A tryptophan, side by side with a phenylalanine, marked one edge of the site on the bacterial ribosomal RNA large subunit methyltransferase H.

Target sequence: MLRIHYIFVGKLKTPFWRSAADHYDNRIKRWYKCRETIIRDGAGKDPSEKIAREGRAILSKITPGDLVICLDEHGRTMTSTGLAHTLQTWFEHPAKAPCFVIGGAYGLDQQVLDRADILLSLGPMTLPHELARVTLLEQLYRAGTILKKIPYHHA

Starting minibinder, 71 residues: DEDDEESEDALFFARILLEAIESAGDNRRLRDAAIFLVASLLERASDSGSDELRETARRYRRILRRIRRSQ

Computed backbone of the complex, before any changes:
């Protein structure tokens, strides 16, 4: 079974975001073995200290087999078809699995962005982090439905 | 069938986003992002074969139009 790793900073706190995430996660798990790693919010008063601590924790959870995709508003945008084809290419790597990384309220530290293999944008605007997480899951679900139509079109 | 399930799932998220817009208050970033996403999801659902799903999508479009007019 194909694998996906998620590294998220913080838990979903809003019930309707949690409900939406569960909905799409249950669909995605039909196709992929998913592992979710939750990083605690960084301690301290200074935002820079918080994201630095979160960044070190994120890096410690990345494994050698992870193809690291960080969500970043300045990253590359893709159509749903583009994301589907990109996922297909990633799953063809014999030793790699996609690892999607979403930061907390202050975003991702530069050390994490420097590690990323890909910077991905989910749209033309900044998404609050809970919405970004749900949107990622919905886009992964949509990409999966596209892939099922493309590779195995049987007459 | 898979096309109806995909539309049902898109409409599910659209409903959640409409709820998020209503609860956003002064959070313009959340409101603007959610409005954009609802529009995108409703466009996908417009091709559903089910009358029930098409009616739901029309209902959500009317709600979205009211939201846009109210700023």
């Amino acid at each position: 079974m194909l694998r996906i790793h998620y590294i998220f900073v913080g838990k979903l706190k809003t019930p309707f975001w949690r409900s939406a995430a569960d909905h799409y996660d249950n669909r995605i798990k039909r196709w992929y073995k998913c592992r979710e790693t939750i990083i605690r919010d960084g301690a301290g008063k200074d935002p820079s200290e918080k994201i630095a601590r979160e960044g070190r924790a994120i890096l410690s959870k990345i494994t050698p087999g992870d193809l690291v995709i960080c969500l970043d508003e300045h990253g590359r945008t893709m159509t749903s078809t583009g994301l589907a084809h990109t996922l297909q290419t990633w799953f063809e790597h014999p030793a790699k699995a996609p690892c999607f990384v979403i930061g907390g309220a202050y975003g991702l530290d530069q050390q994490v962005l420097d590690r990323a293999d890909i910077l991905l944008s989910l749209g033309p605007m900044t998404l609050p982090h809970e919405l970004a997480r749900v949107t990622l899951l919905e886009q992964l679900y949509r990409a999966g439905t596209i892939l099922k139509k493309i590779p195995y079109h049987h007459a | 069938d898979e096309d109806d399930e995909e539309s049902e799932d898109a409409l599910f998220f659209a409903r959640i986003l409409l709820e998020a817009i209503e609860s956003a208050g002064d959070n313009r970033r959340l409101r603007d992002a959610a409005i954009f996403l609802v529009a995108s999801l409703l466009e996908r659902a417009s091709d559903s074969g089910s009358d029930e799903l098409r009616e739901t999508a029309r209902r959500y479009r009317r709600i979205l139009r009211r939201i846009r007019r109210s700023q």

The binder laid helix 1 against that pair, target Phe16 and Trp17, and helix 2 along the target loop from Pro124 to Pro128. Its acidic N-terminal loop faced a group of basic target residues. All structures and binding effects here were model predictions, and experiments might disagree. Every mutation was made in the binder, each time on the best version so far, called the working design.

## Mutant 1: N-terminal loop and helix 2

The first mutant combined p.Glu6Trp, p.Asp9Thr, p.Ala33Met and p.Leu41Asn. Glu6 had formed salt bridges with target Arg142 and Lys149, while Asp9 had paired with target Arg27 and hydrogen-bonded to His23, Tyr24 and Tyr141. Ala33 had rested on target Met125, and Leu41 had grazed target Glu138.

I'd call this set a heavy loser for predicted binding. No reliable pose emerged, possibly because the loop lost its charge pairs.

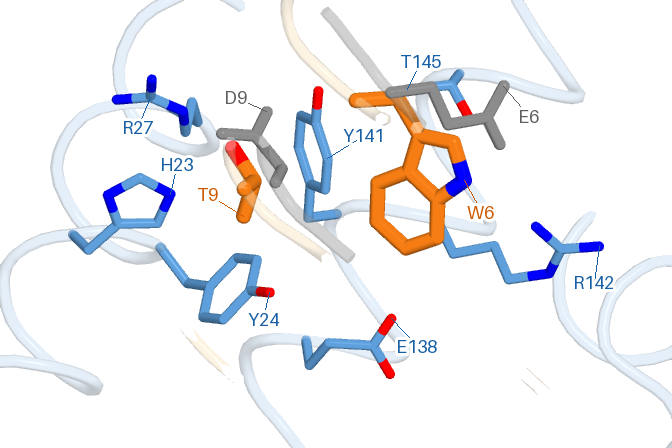
Mutations p.Asp9Thr and p.Glu6Trp overlaid on the earlier pose near target Arg27, Tyr141 and Arg142, with old side chains gray, new ones orange and target residues blue. Dashes in these pictures mark polar contacts in a single prediction; some don't hold up in repeat predictions, and the text doesn't count them.

## Mutant 2: positions 9, 12 and 32

Here p.Asp9Phe came with p.Phe12Asn and p.Asp32Ile. Asp9 had held its polar network, Phe12 in helix 1 had lain against target Ala20 and His23, and Asp32 in helix 2 had brushed target Met125.

With these mutations, predicted binding suffered badly. The binder could not be placed with confidence. Exchanging polar and aromatic character at positions 9 and 12 may have mismatched both with their partners.

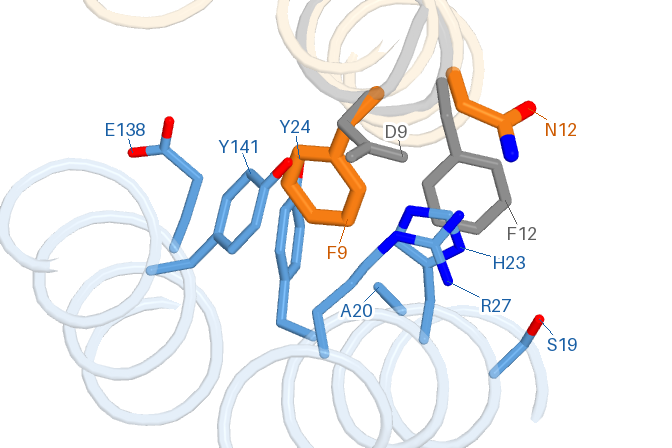
Mutations p.Asp9Phe and p.Phe12Asn overlaid on the earlier pose near target Ala20, His23 and Arg27.

## Mutant 3: position 5

The lone mutation p.Glu5Gln neutralized a loop residue that had formed a salt bridge with target Arg30.

Judged against the working design, its modelled hold on the target was firmer. Gln5 only skimmed target Arg27 and Tyr141, so the contacts did not explain the gain. The mutation was carried forward.

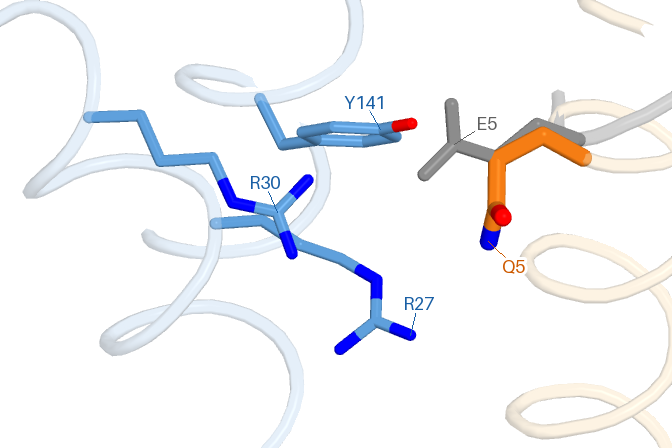
Mutation p.Glu5Gln with target Arg27, Arg30 and Tyr141.

## Mutant 4: helices 1 and 2

This mutant carried p.Phe13Tyr, p.Leu17Thr, p.Ser23Lys and p.Phe36Met. Phe13 had nestled among target Tyr24, Val134, Thr135 and Glu138. Leu17 had met target Trp17, Ser23 had grazed target Phe16, and Phe36 had covered target Pro124 and Met125.

The set made the binder bind far worse in the prediction, leaving no dependable pose. Hydroxyl groups at positions 13 and 17 may have been costly to bury, though neither was tested alone.

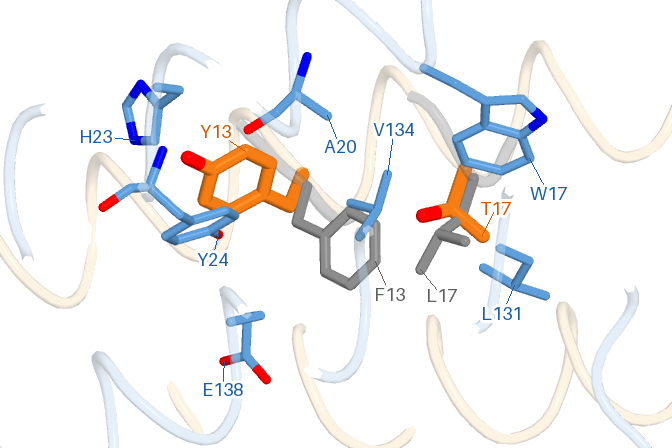
Mutations p.Phe13Tyr and p.Leu17Thr overlaid on the earlier pose near target Trp17, Tyr24 and Val134.

## Mutant 5: positions 6, 20 and 36

Next came p.Glu6Lys, p.Ala20Met and p.Phe36Met. Glu6 had paired with target Lys149, binder Ala20 had sat against target Phe16 and Trp17, and Phe36 had lain on target Pro124 and Met125.

Following these mutations, the binder was predicted to bind much more weakly. Its position was uncertain. Repulsion between lysines and crowding at the target's aromatic pair were both plausible causes.

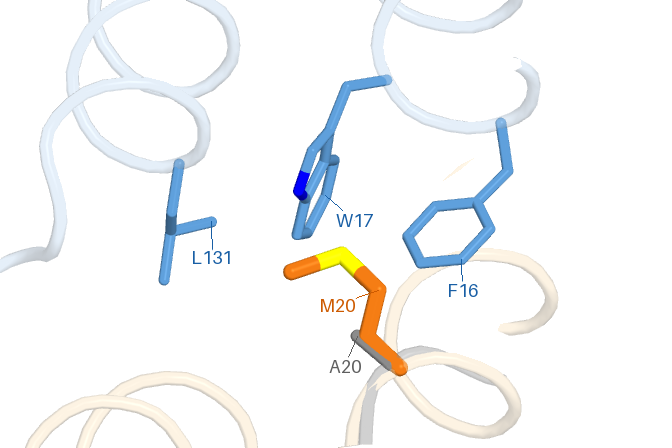
Mutation p.Ala20Met overlaid on the earlier pose near target Phe16, Trp17 and Leu131.

## Mutant 6: position 32

In helix 2, p.Asp32Met replaced an acid that had only just reached target Met125.

I'd call p.Asp32Met a loser for modelled binding, by a wide margin. No trustworthy pose resulted, and so faint an original contact could not account for the drop.

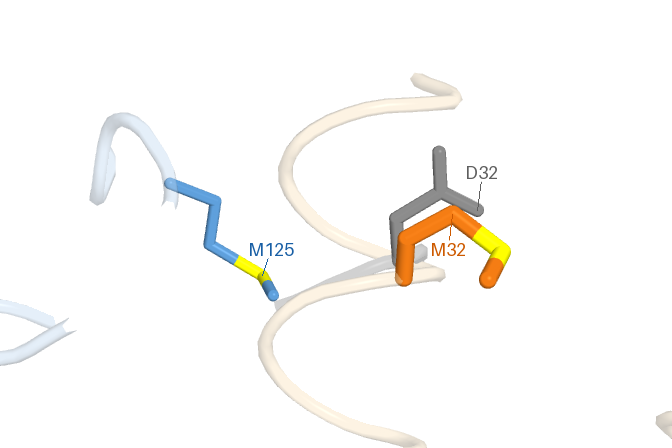
Mutation p.Asp32Met overlaid on the earlier pose beside target Met125.

## Mutant 7: position 10

The mutation p.Ala10Leu enlarged a loop residue that had lightly touched target Tyr24.

With p.Ala10Leu, computed binding suffered severely. The new contacts could not be established, but leucine may have needed more room than the approach to helix 1 allowed.

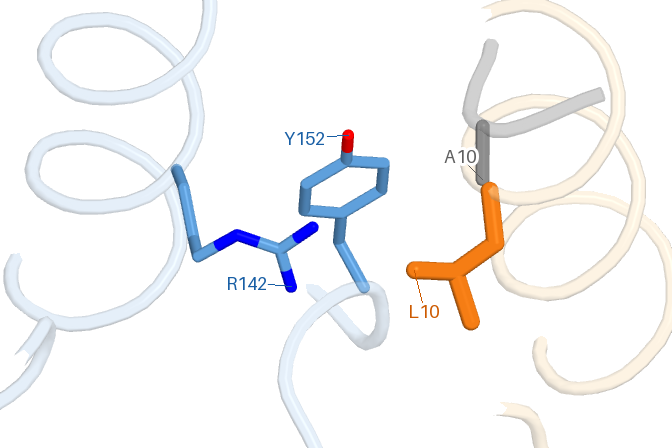
Mutation p.Ala10Leu with target Arg142 and Tyr152.

## Mutant 8: position 9

On its own, p.Asp9Ala trimmed the loop residue that had engaged target His23, Tyr24, Arg27 and Tyr141.

Against the working design, the predicted hold was far looser, with no settled pose. Alanine could offer neither a salt bridge nor side-chain hydrogen bonds. A need for the carboxylate at this stage would also fit the mutants carrying threonine or phenylalanine here.

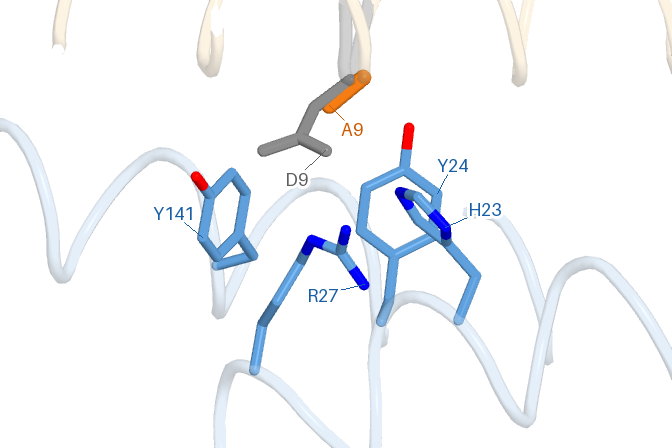
Mutation p.Asp9Ala overlaid on the earlier pose near target His23, Tyr24, Arg27 and Tyr141.

## Mutant 9: N-terminal loop and helix 1

This mutant joined p.Gln5Met, p.Phe12Leu, p.Phe13Met and p.Ala20Ile. Gln5 had skimmed target Arg27 and Tyr141, the phenylalanines had covered the surface around target His23 and Tyr24, and binder Ala20 had abutted target Phe16 and Trp17.

Together the mutations made modelled binding far worse. No convincing pose was found. Every replacement was hydrophobic, which suggested that shape mattered as well as greasiness.

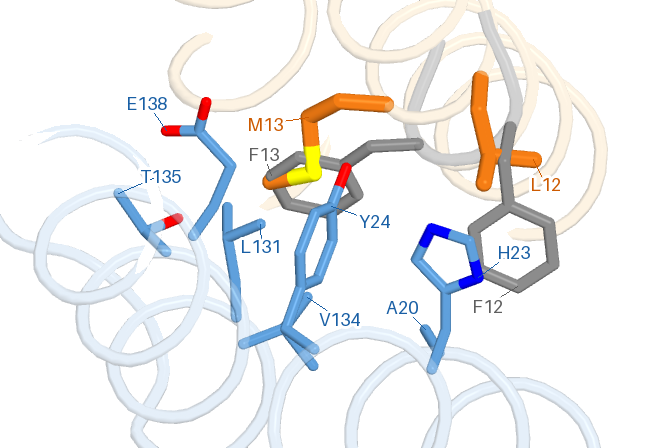
Mutations p.Phe13Met and p.Phe12Leu with target His23, Tyr24 and Val134.

## Mutant 10: positions 6, 12, 16 and 30

The mutations were p.Glu6Ser, p.Phe12Leu, p.Ile16Val and p.Leu30Asn. Glu6 had paired with target Lys149, and Phe12 had met target Ala20 and His23. Ile16 had touched target Phe16, Trp17 and Ala20, while Leu30 had spanned target Trp17 and Pro128.

Afterwards, the binder was expected to bind far more weakly, and it could not be reliably positioned. Smaller or more polar side chains probably thinned the hydrophobic face, though no single mutation could be blamed.

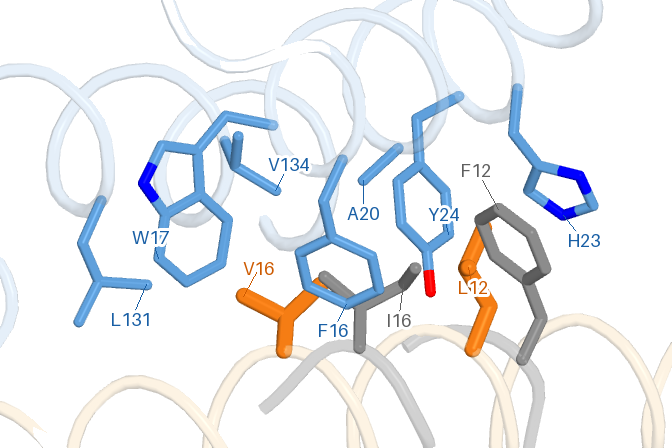
Mutations p.Ile16Val and p.Phe12Leu with target Phe16, Trp17, Ala20 and His23.

## Mutant 11: positions 3, 29, 36 and 60

This set comprised p.Asp3Glu, p.Arg29Gln, p.Phe36Tyr and p.Tyr60Phe. Arg29 had leaned on target Thr126, and Phe36 on target Pro124 and Met125. Neither Asp3 in the loop nor Tyr60 in helix 3 had made lasting contact.

With this combination, predicted binding improved. Gln29 lay against target Pro128, Tyr36 kept the old ring's partners, and Glu3 and Phe60 stayed off the interface. Tyrosine may have preserved ring packing while adding a polar tip, but its contribution was not isolated. All four mutations entered the working design.

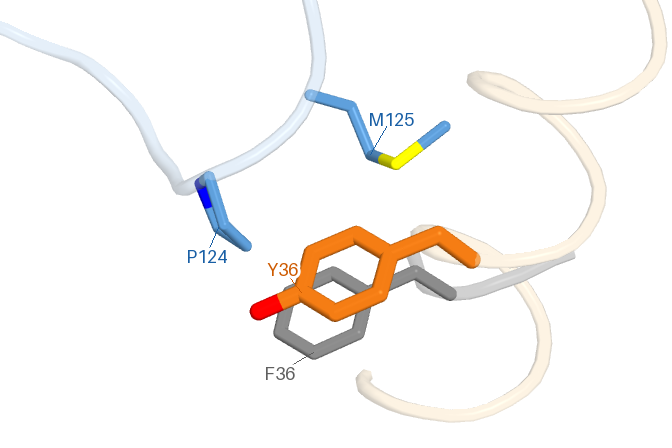
Mutation p.Phe36Tyr with target Pro124 and Met125.

## Mutant 12: position 37

The mutation p.Leu37Ile moved the branch point of a helix 2 side chain that had pressed against target Leu131.

Compared with the working design, the computed hold was much looser. Ile37 still met target Leu131, so no lost partner explained it. Branching next to the backbone may have suited the helix or the local fit less well.

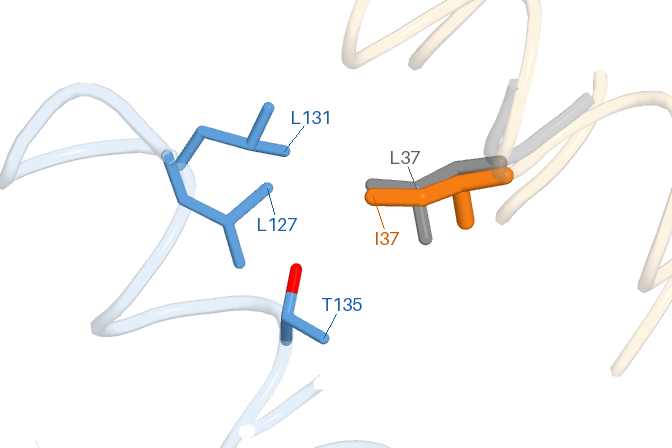
Mutation p.Leu37Ile with target Leu127, Leu131 and Thr135.

## Mutant 13: positions 19, 34 and 44

Here p.Glu19Gln accompanied p.Ala34Ser and p.Arg44Asp. Glu19 had rested on target Phe16, and Ala34 had grazed target Leu131. Arg44 in helix 2 had formed a salt bridge with target Glu138 while lying against the like-charged target Arg142.

The trio made the binder bind better in the model and was carried forward. Gln19 and Ser34 kept the earlier contacts, and Asp44 brushed target Arg142, His153 and His154. Elsewhere, Ala10 gained target Tyr152 and Gln29 gained target Thr126, while Glu6 lost target Lys149 and Asp9 lost its bonds to target Arg27 and Tyr141. Relief of the arginine repulsion was a plausible, unisolated cause.

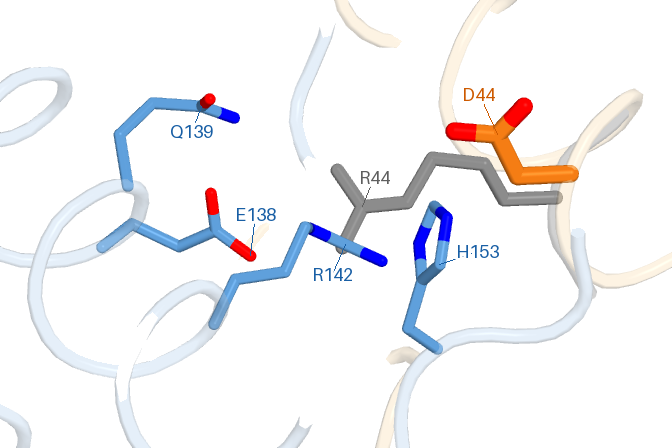
Mutation p.Arg44Asp with target Glu138, Arg142 and His153.

## Mutant 14: helices 2 and 3

This mutant combined p.Leu37Ile with p.Leu53Tyr and p.Ile63Val. Leu37 had contacted target Leu131, whereas the helix 3 residues had had no steady target partner.

Following these mutations, the binder was predicted to bind more weakly. Ile37 stayed on target Leu131 and both helix 3 positions stayed clear. A new salt bridge from Asp44 to target Arg142 apparently failed to offset the cost.

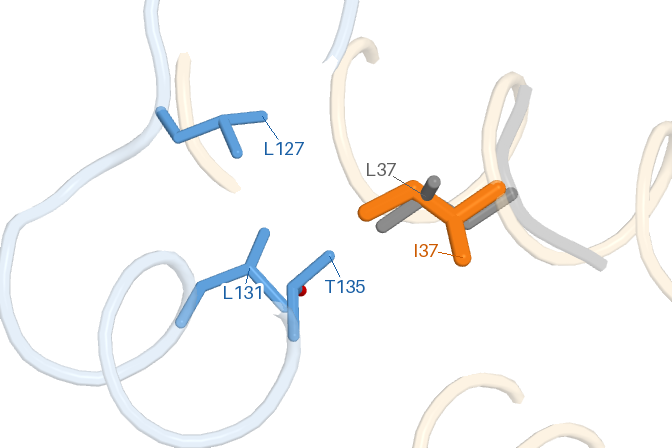
Mutation p.Leu37Ile in the triple mutant, with target Leu127, Leu131 and Thr135.

## Mutant 15: position 34

In helix 2, p.Ser34Leu enlarged a residue that had scarcely reached target Leu131.

I'd call p.Ser34Leu a major loser for predicted binding. No credible pose remained. Alanine and serine had both been accommodated, so leucine was probably too bulky.

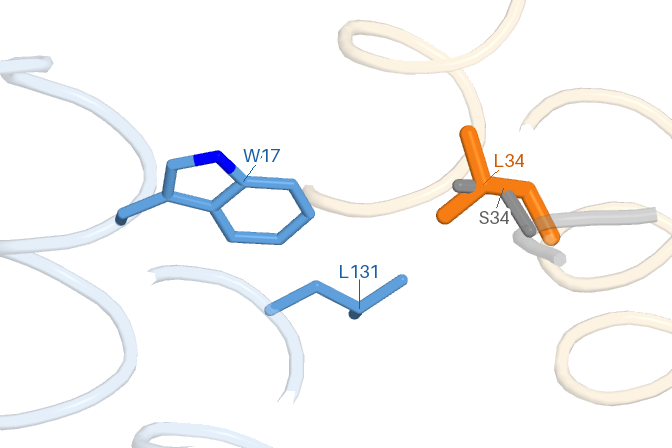
Mutation p.Ser34Leu with target Trp17 and Leu131.

## Mutant 16: position 37 revisited

The mutation p.Leu37Ile was tried without the helix 3 changes, again replacing the leucine that had met target Leu131.

Here modelled binding suffered. Ile37 retained that contact, so a subtler mismatch of shape seemed likely. The result suggested that isoleucine alone could have caused the decline in mutant 14.

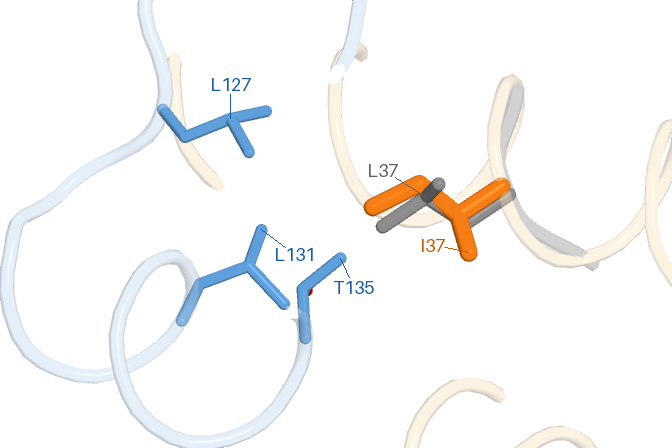
Mutation p.Leu37Ile alone, with target Leu127, Leu131 and Thr135.

## The resulting design and the target's preferences

Mutant 13 was the best overall, with predicted binding far better than the starting design's and a confidently modelled interface. It carried p.Asp3Glu, p.Glu5Gln, p.Glu19Gln, p.Arg29Gln, p.Ala34Ser, p.Phe36Tyr, p.Arg44Asp and p.Tyr60Phe.

Final sequence: DEEDQESEDALFFARILLQAIESAGDNRQLRDASIYLVASLLEDASDSGSDELRETARRFRRILRRIRRSQ

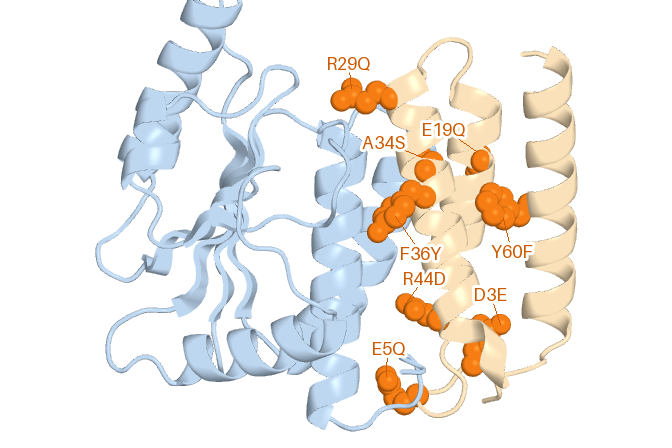
The final complex, with the target pale blue, the binder pale orange and side chains that differ from the start as orange spheres.

The predictions favored a closely fitted hydrophobic face. On helix 1, this meant phenylalanines at 12 and 13 against target His23, Tyr24 and Val134, with aliphatic Ile16, Leu17 and a small Ala20 around target Trp17. On helix 2, it meant Leu30 and Leu37 against target Leu131, and an aromatic ring at 36 over target Pro124 and Met125. Of these positions, only 37 was tested alone.

Around that face, the predictions favored glutamine at 5 and, within combined changes, glutamines at 19 and 29 and aspartate at 44. They also favored a loop acid facing target Arg27 and Tyr141, a role held first by Asp9 and finally by Glu8. They disfavored bulky leucine at 10 or 34, methionine at 32, isoleucine at 37, and combinations that stripped the rings from helix 1 or made its contact face more polar.